# A nanobody against a metallo-beta-lactamase domain-containing protein

The target was a metallo-beta-lactamase domain-containing protein from unclassified Euryarchaeota.

Target sequence: MNGIIILKSSVEWSAGGITLSVTHSPGHAPGHCTFHGHGVYHAGDLLFTAASGRVDLPGSDPTAQWWSVLFARGILRDLPQDWRLIPGHRYDWIDGSTPDWVSVAEALAHNYALNARELEVFKNLPFQRFDDDIAA

Starting nanobody, numbered sequentially along the chain: QVKLQESGGGLVQPGGSLRLSCASSVPISSFNQMGWYRQAPGKQRELVAGITVEGLIAYADSVKGRFTISRDDAKNTVFLQMNSLTTEDTAVYYCNAFGLRGLRVYEYWGQGTQVTVSS

Predicted structure:
């Protein structure tokens, strides 16, 4: 069996008195993971404050990303709602500010990717578009 | 304790159909997500189709329009109807489920069922 990383839905990692749950969350990149514990959800490039990471680059998989977003929604609903969702990149929040984090409650209420009800709706969100800056 | 058992695999000619079943030893309503993955020789395991406890569905692009995932909570079973099969669908198909207990994520896999599409 050569699928070592596929054997665990989450792995507890502990160092310095901190324990985090690590969850494989492919889509933006095949090896992408999220981490949660100790009052935070580290979303990486799965979720930003109001958006999700782009999936139109080589190696990306929009279906996998949406499947990972749906799983993240389940985790976020079970977390304490005042925990902090910390994105890998700071992009606009719904009010045009660029905060370092939003609460889990705020993300669940307002993040466009978390609130997509169909894969095709998710794929057509504006922030899923390919950024043409590759040549620049 | 939790057991997922696939059935319905086999040998089929191109253009044929198969229906896979994944029976769970516990209520499938206890899982947040269930799905089917497949792994062909020399390739990584890939998501084929998934269904959430709320009924949201995802399909891989390569199977959309040909495969249909469904769930029957009364039978504790998730199905994959596979139509218009091609040789590219040859793989071991695995049932998968994710559940949440507190802050922990739990993942379960079946043992897999072979699907072979050949003339």
């Amino acid at each position: 069996m050569n699928g070592i990383i596929i054997l665990k839905s989450s792995v507890e990692w502990s160092a310095g008195g901190i324990t985090l749950s690590v969850t494989h969350s492919p889509g933006h990149a095949p090896g992408h993971c999220t981490f949660h514990g100790h009052g935070v959800y580290h979303a990486g490039d799965l979720l930003f404050t109001a958006a999700s990471g782009r999936v139109d680059l080589p190696g990306s998989d929009p279906t996998a990303q949406w499947w990972s977003v749906l799983f993240a929604r389940g985790i976020l609903r079970d977390l304490p709602q005042d925990w902090r969702l910390i994105p890998g990149h700071r992009y606009d929040w719904i009010d045009g500010s660029t905060p370092d984090w939003v609460s889990v409650a705020e993300a669940l209420a307002h993040n466009y990717a978390l609130n997509a009800r169909e894969l095709e709706v998710f794929k057509n969100l504006p922030f899923q578009r390919f950024d043409d800056d590759i040549a620049a | 304790q939790v057991k997922l058992q696939e059935s319905g695999g086999g040998l089929v000619q191109p253009g044929g159909s198969l229906r896979l079943s994944c029976a769970s030893s516990v209520p499938i309503s206890s899982f947040n997500q269930m799905g089917w993955y497949r792994q062909a020789p020399g390739k990584q395991r890939e998501l084929v189709a998934g269904i959430t406890v709320e009924g949201l569905i995802a399909y891989a692009d390569s199977v959309k329009g040909r495969f249909t995932i469904s769930r029957d909570d009364a039978k504790n079973t998730v199905f994959l109807q596979m139509n218009s099969l091609t040789t590219e669908d040859t793989a071991v198909y695995y049932c998968n489920a994710f559940g949440l207990r507190g802050l922990r994520v739990y993942e379960y896999w079946g043992q897999g069922t072979q699907v072979t599409v050949s003339s």

Every structure and every change in binding described here was computed, not measured.

Variant 1. The first swap was R104→G, in the binder's CDR3. In the parent, meaning the best design at that point, R104 lay against the target's strand residue E12 and formed a salt bridge with it. Once the swap was made, the predicted interaction with the target was preserved. Glycine only grazed the target's E12 and S21, so the salt bridge had apparently contributed little. Ion pairs on a protein surface often do, because water competes for both charges. The parent kept R104.

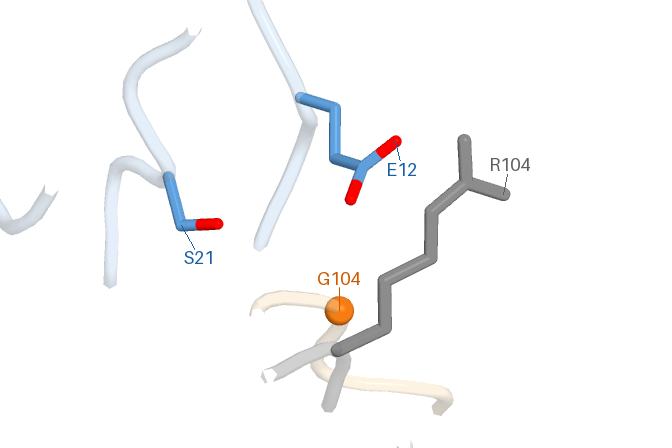
R104→G beside the target's E12 and S21, with the old side chain in gray, the new one in orange and target residues in blue. In every panel, a dashed line is a polar contact in that particular model; a bond that most other predictions lack is treated as absent in the text.

Variant 2. I57→T changed a CDR2 residue that made only glancing contact with the target's W66. With threonine in the binder, predicted affinity held. T57 formed a hydrogen bond to W66 through its backbone, which needs no particular side chain. Both residues are branched at the beta carbon and probably supported a similar local shape. The swap was not kept.

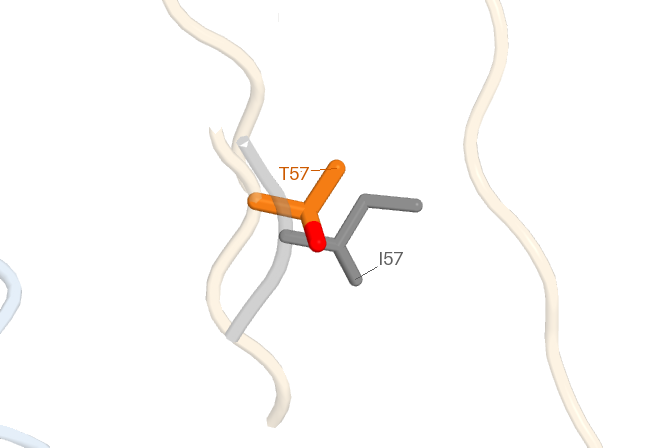
I57→T, with no target residue near enough to be drawn.

Variant 3. T52→E altered a CDR2 residue that rested on W67 and L70, on a helix of the target. It yielded a binder predicted to be equivalent to the parent. E52 still touched W67 but no longer L70. Nearby, the binder's Q33 gained a hydrogen bond to W67, its E54 paired with the target's R117, and its L56 reached W66. These adjustments may have offset the lost contact, and T52 stayed.

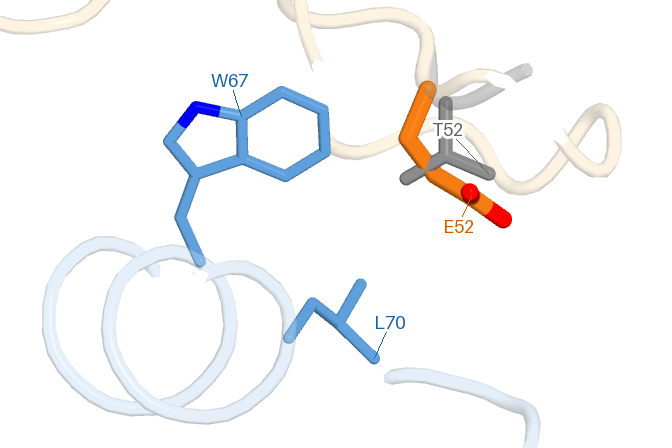
T52→E with the target's W67 and L70.

Variant 4. T52→P replaced the same threonine, again at its contact with the target's W67 and L70. The modelled result was a large loss relative to the parent. The binder could not be placed on the target reliably, so there were no new contacts to interpret. Proline restricts the backbone and lacks an amide hydrogen, and it may have distorted CDR2. It was discarded.

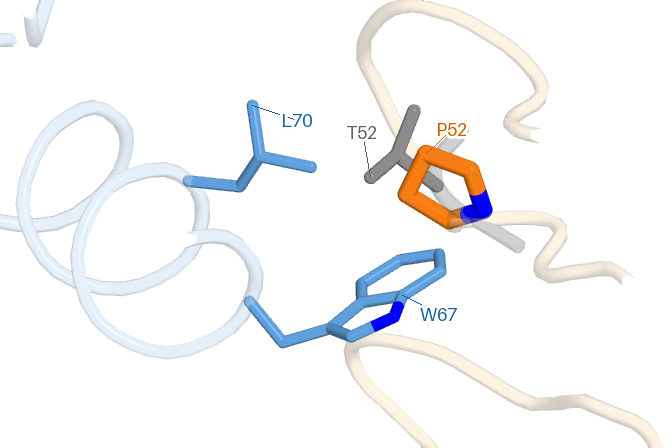
T52→P with the target's W67 and L70.

Variant 5. Next came T52→L, putting leucine where threonine met the target's W67 and L70. Predicted binding dropped sharply, and again no dependable arrangement of the complex emerged. Hydrophobic neighbors evidently did not guarantee a place for a hydrophobic residue. Length alone was an unlikely cause, since glutamate had been tolerated. Perhaps the position needed some polarity, or could not fit leucine's forked end. T52 remained.

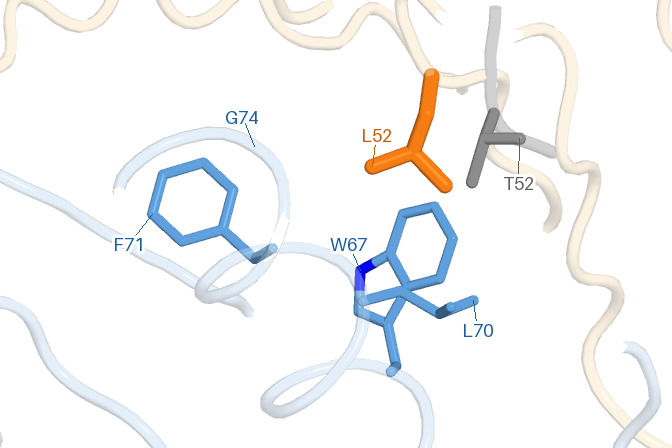
T52→L among the target's W67, L70, F71 and G74.

Variant 6. N32→S in CDR1, L56→D in CDR2 and E107→H in CDR3 were made together. In the parent, N32 brushed the target's G74, L56 lay against L70 and R117, and E107 touched S9 and hydrogen-bonded to its backbone. The combination weakened predicted binding and left the binder's placement uncertain. Putting a charge against the target's L70 could have been costly, but no swap was tested alone, so the cause stayed open. None was kept.

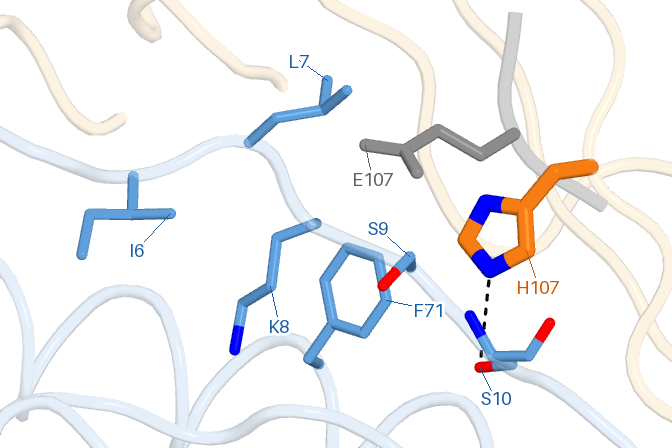
E107→H near the target's I6, L7, K8, S9, S10 and F71.

Variant 7. V53→D changed a CDR2 residue that had no consistent contact with the target. Once it was made, the predicted interaction was strengthened. D53 formed a salt bridge with the target's helical R77, which had already paired with the binder's E54 in the starting design. A polar side chain probably suited the surroundings of this arginine better than valine did, although the comparison could not separate charge from polarity. This variant became the parent.

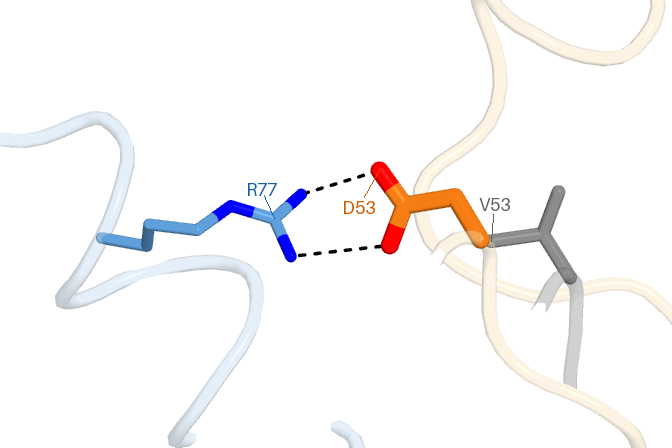
V53→D beside the target's R77.

Variant 8. L100→V shortened a CDR3 side chain that sat against the target's I75. When valine went into the binder, predicted affinity was essentially unchanged. V100 touched both I75 and D78, and the backbone of the binder's G102 gained a hydrogen bond to D78. A smaller hydrophobic residue seemed to cover this part of the helix adequately, but it offered no clear advantage, and the parent kept L100.

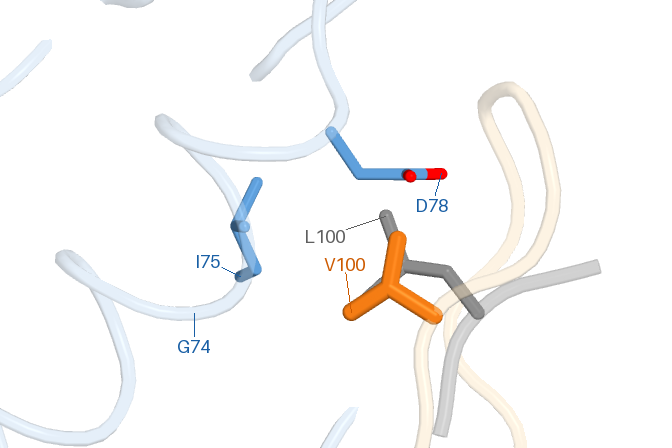
L100→V with the target's G74, I75 and D78.

Variant 9. N32→K, Y59→F and L100→V were combined. In this parent, N32 lay against the target's G74 and hydrogen-bonded to both the G74 backbone and D78. Y59, in CDR2, skimmed T63 and L119, while L100 rested on I75. The swaps yielded a binder predicted to be tighter. K32 stayed against G74 and formed a salt bridge with D78, though it also came near the positive R77. F59 remained peripheral, and V100 only brushed I75 and D78. Elsewhere, the binder's T52 gained contact with W67, while its F98 lost contact with S9 and its E107 lost a hydrogen bond to that serine. The new ion pair was a plausible contributor, and L100→V alone had been neutral, but the credit could not be assigned to any single swap. All three were carried forward.

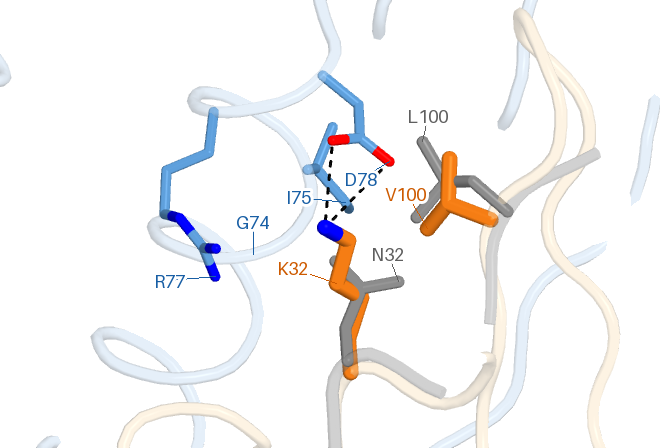
N32→K and L100→V along the target's G74, I75, R77 and D78.

Variant 10. D53→N replaced the binder's aspartate, which was salt-bridged to the target's R77, with its uncharged amide counterpart. The computed result was parity with the parent. N53 made no lasting target contact, but the binder's K32 was also no longer close to R77. Relief of that repulsion may have balanced the lost attraction, or polarity at position 53 may have mattered more than charge. In this background the salt bridge appeared dispensable. D53 was retained.

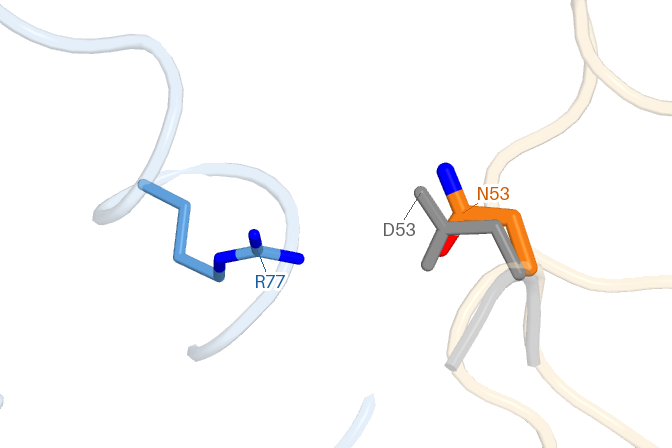
D53→N beside the target's R77.

Variant 11. E54→G, R104→I and E107→Y were tried together. The binder's E54 had lain against the target's R73 and R77, forming salt bridges with both. R104 had paired with E12, and E107 had lightly touched K8 and S9. Binding fell steeply in the model. G54 lost steady contact with the target, I104 merely grazed E12, and Y107 settled against S9 and F71. Hydrogen bonds from the binder's Q33 to the W67 backbone and from its I57 backbone to W66 also disappeared. Since R104 had been expendable earlier, losing E54 was a reasonable suspect, but the isoleucine or tyrosine could also have done harm. The parent was unchanged.

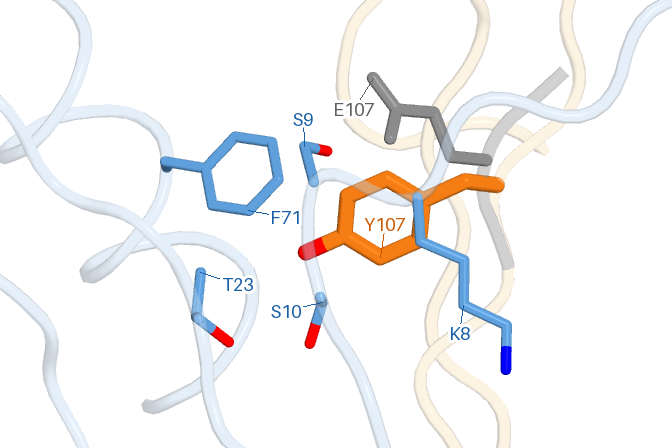
E107→Y near the target's K8, S9, S10, T23 and F71.

Variant 12. L103→W enlarged a CDR3 residue that touched the target's W83 and made a backbone hydrogen bond to S21. The swap improved predicted binding. W103 spread across the strand residues T19 and G37 as well as W83, and its backbone bonded to H36. The broad indole ring probably filled space that leucine had left open, helped by the absence of a side chain on G37. Other contacts shifted too. The binder's K32 settled against D78, and its D61 gained a hydrogen bond to T63 while approaching the target's own negatively charged D61. The binder's Q33 lost its bond to the W67 backbone, and T52 and E54 eased away from W67 and R73, respectively. This variant became the parent.

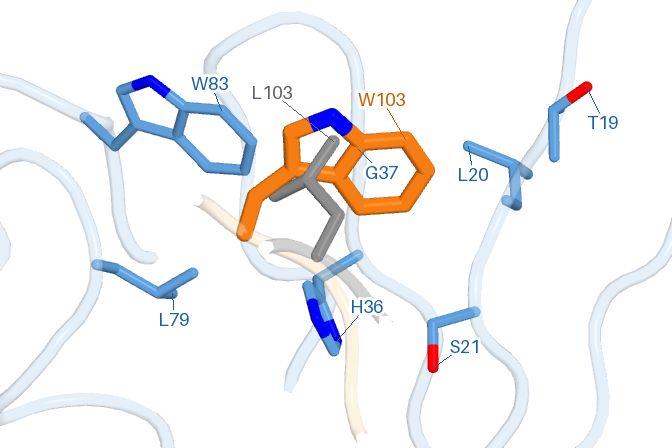
L103→W among the target's T19, L20, S21, H36, G37, L79 and W83.

Variant 13. I57→T was tested again, now in a parent whose I57 backbone already hydrogen-bonded to the target's W66. Once the swap was made, the predicted interaction remained as in the parent. T57 made the same bond, supporting the view that this position worked through its main chain. I57 stayed.

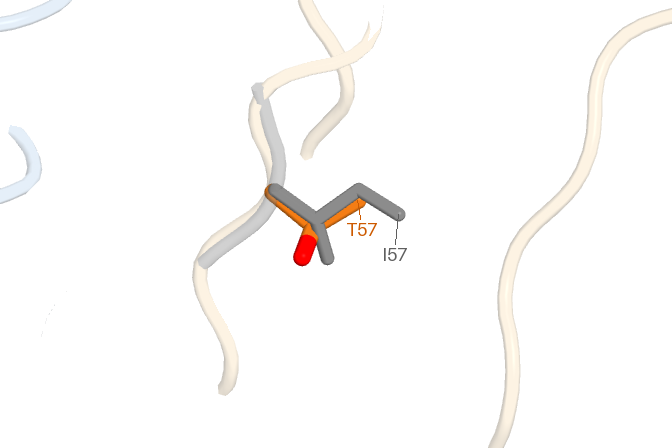
I57→T in the later parent, with no target residue within drawing range.

Variant 14. A58→L in CDR2 was combined with V100→M and V105→Q in CDR3. The binder's A58 had touched the target's W67, V100 had rested on I75 and D78, and V105 had lain against S10 and I75. With all three in place, predicted affinity held level. L58 reached T63, W66 and L119 in addition to W67, and M100 kept valine's partners. Q105 kept its neighbors and added hydrogen bonds to S10 and T23, while the binder's W103 gained contact with H36. However, the I57 bond to W66 was lost, and the binder's D61 lost both its bond to T63 and its unfavorable approach to the target's D61. Gains and losses may have cancelled, so larger side chains did not add up to a better design. None was adopted.

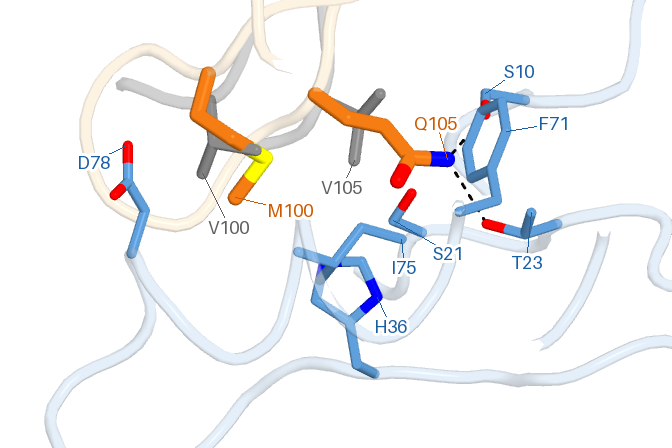
V105→Q and V100→M with the target's S10, S21, T23, H36, F71, I75 and D78.

Variant 15. G50→D added a side chain in CDR2 where glycine had made only faint contact with the target's W67. It yielded a tighter binder in the prediction. D50 both lay against W67 and hydrogen-bonded to it. The binder's D61 gained closer contact with T63, while its Q33 withdrew from W67 and F71. Tryptophan is largely hydrophobic, but its ring NH is a hydrogen-bond donor, and a short carboxylate probably supplied a well-placed acceptor while filling a gap. The swap was carried forward.

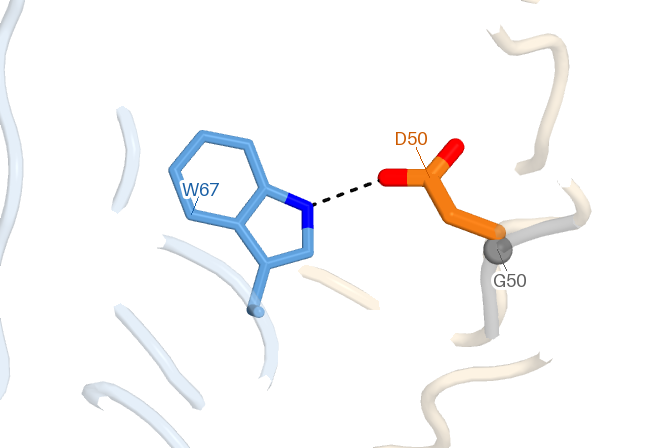
G50→D beside the target's W67.

Variant 16. F98→E replaced a CDR3 aromatic ring that covered F71, G74 and I75 on the target's helix. The predicted result was a large loss relative to the parent. E98 retained only the F71 contact. The binder's Q33 regained F71 and its W103 reached L20, while its D61 loosened against T63. The likely cost was placing a carboxylate against a nonpolar surface, where it would shed water without finding a partner. F98 was kept.

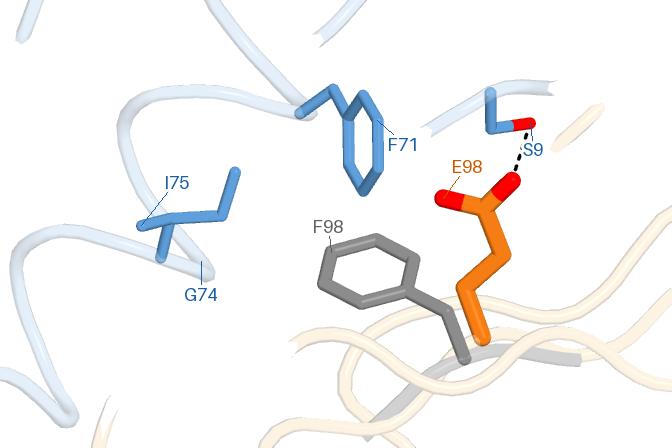
F98→E near the target's S9, F71, G74 and I75.

Variant 17. F98→V put a small hydrophobic residue in place of the same ring over the target's F71, G74 and I75. Binding held steady in the model. Like glutamate, V98 touched only F71, and again the binder's Q33 reached F71 and its W103 reached L20, this time with H36 as well. Valine and glutamate gave up the same contacts yet fared very differently, which suggested that charge, more than the missing ring, had caused the earlier loss. The parent was retained.

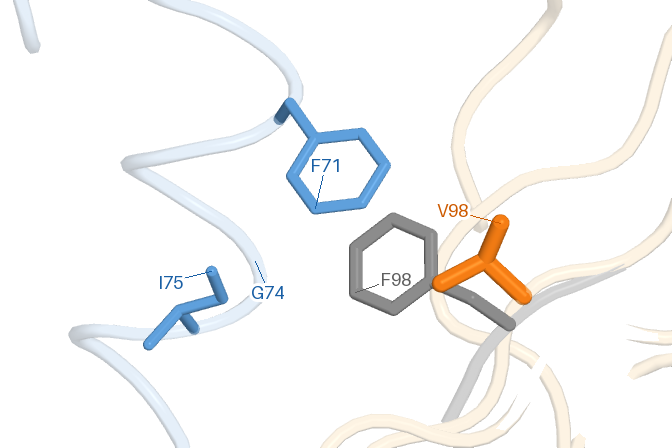
F98→V with the target's F71, G74 and I75.

The best design overall was variant 15, which carried N32→K, G50→D, V53→D, Y59→F, L100→V and L103→W. It was predicted to bind far better than the starting nanobody, and its interface was modelled with confidence.

Final sequence: QVKLQESGGGLVQPGGSLRLSCASSVPISSFKQMGWYRQAPGKQRELVADITDEGLIAFADSVKGRFTISRDDAKNTVFLQMNSLTTEDTAVYYCNAFGVRGWRVYEYWGQGTQVTVSS

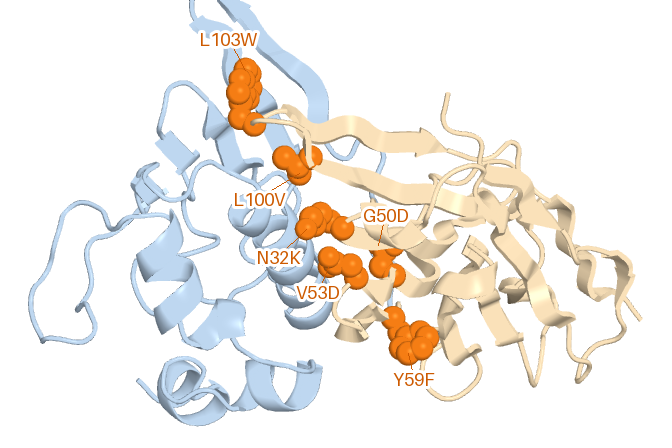
The whole final complex, with the target in pale blue, the binder in pale orange and the side chains that differ from the start as orange spheres.

The predictions favored a binder that followed the changing chemistry along the target's helix from W66 to D78. At the target's W67, they favored a short hydrogen-bond acceptor, D50, with the binder's Y37, L47 and A58 also meeting that tryptophan. The target's L70 was covered by T52 and L56. Over F71 and I75, position 98 did well with a nonpolar side chain, either phenylalanine or valine, and position 100 tolerated leucine, valine or, in a combined variant, methionine. Near the target's R73 and R77, the best design kept acidic E54 and a polar residue at 53, where asparagine served as well as aspartate. Its K32 faced the target's D78, though that swap was never tested alone.

Away from the helix, the predictions favored a large aromatic at binder position 103, against the target's T19, G37 and W83. Position 57 seemed to contribute through its backbone, and the salt bridge from R104 appeared optional. The clearest things to avoid were glutamate at 98 and proline or leucine at 52. The combined changes at 32, 56 and 107, and at 54, 104 and 107, were also disfavored, without a single culprit being identified. Overall, the predictions rewarded side chains suited to their local surface more consistently than they rewarded added contacts.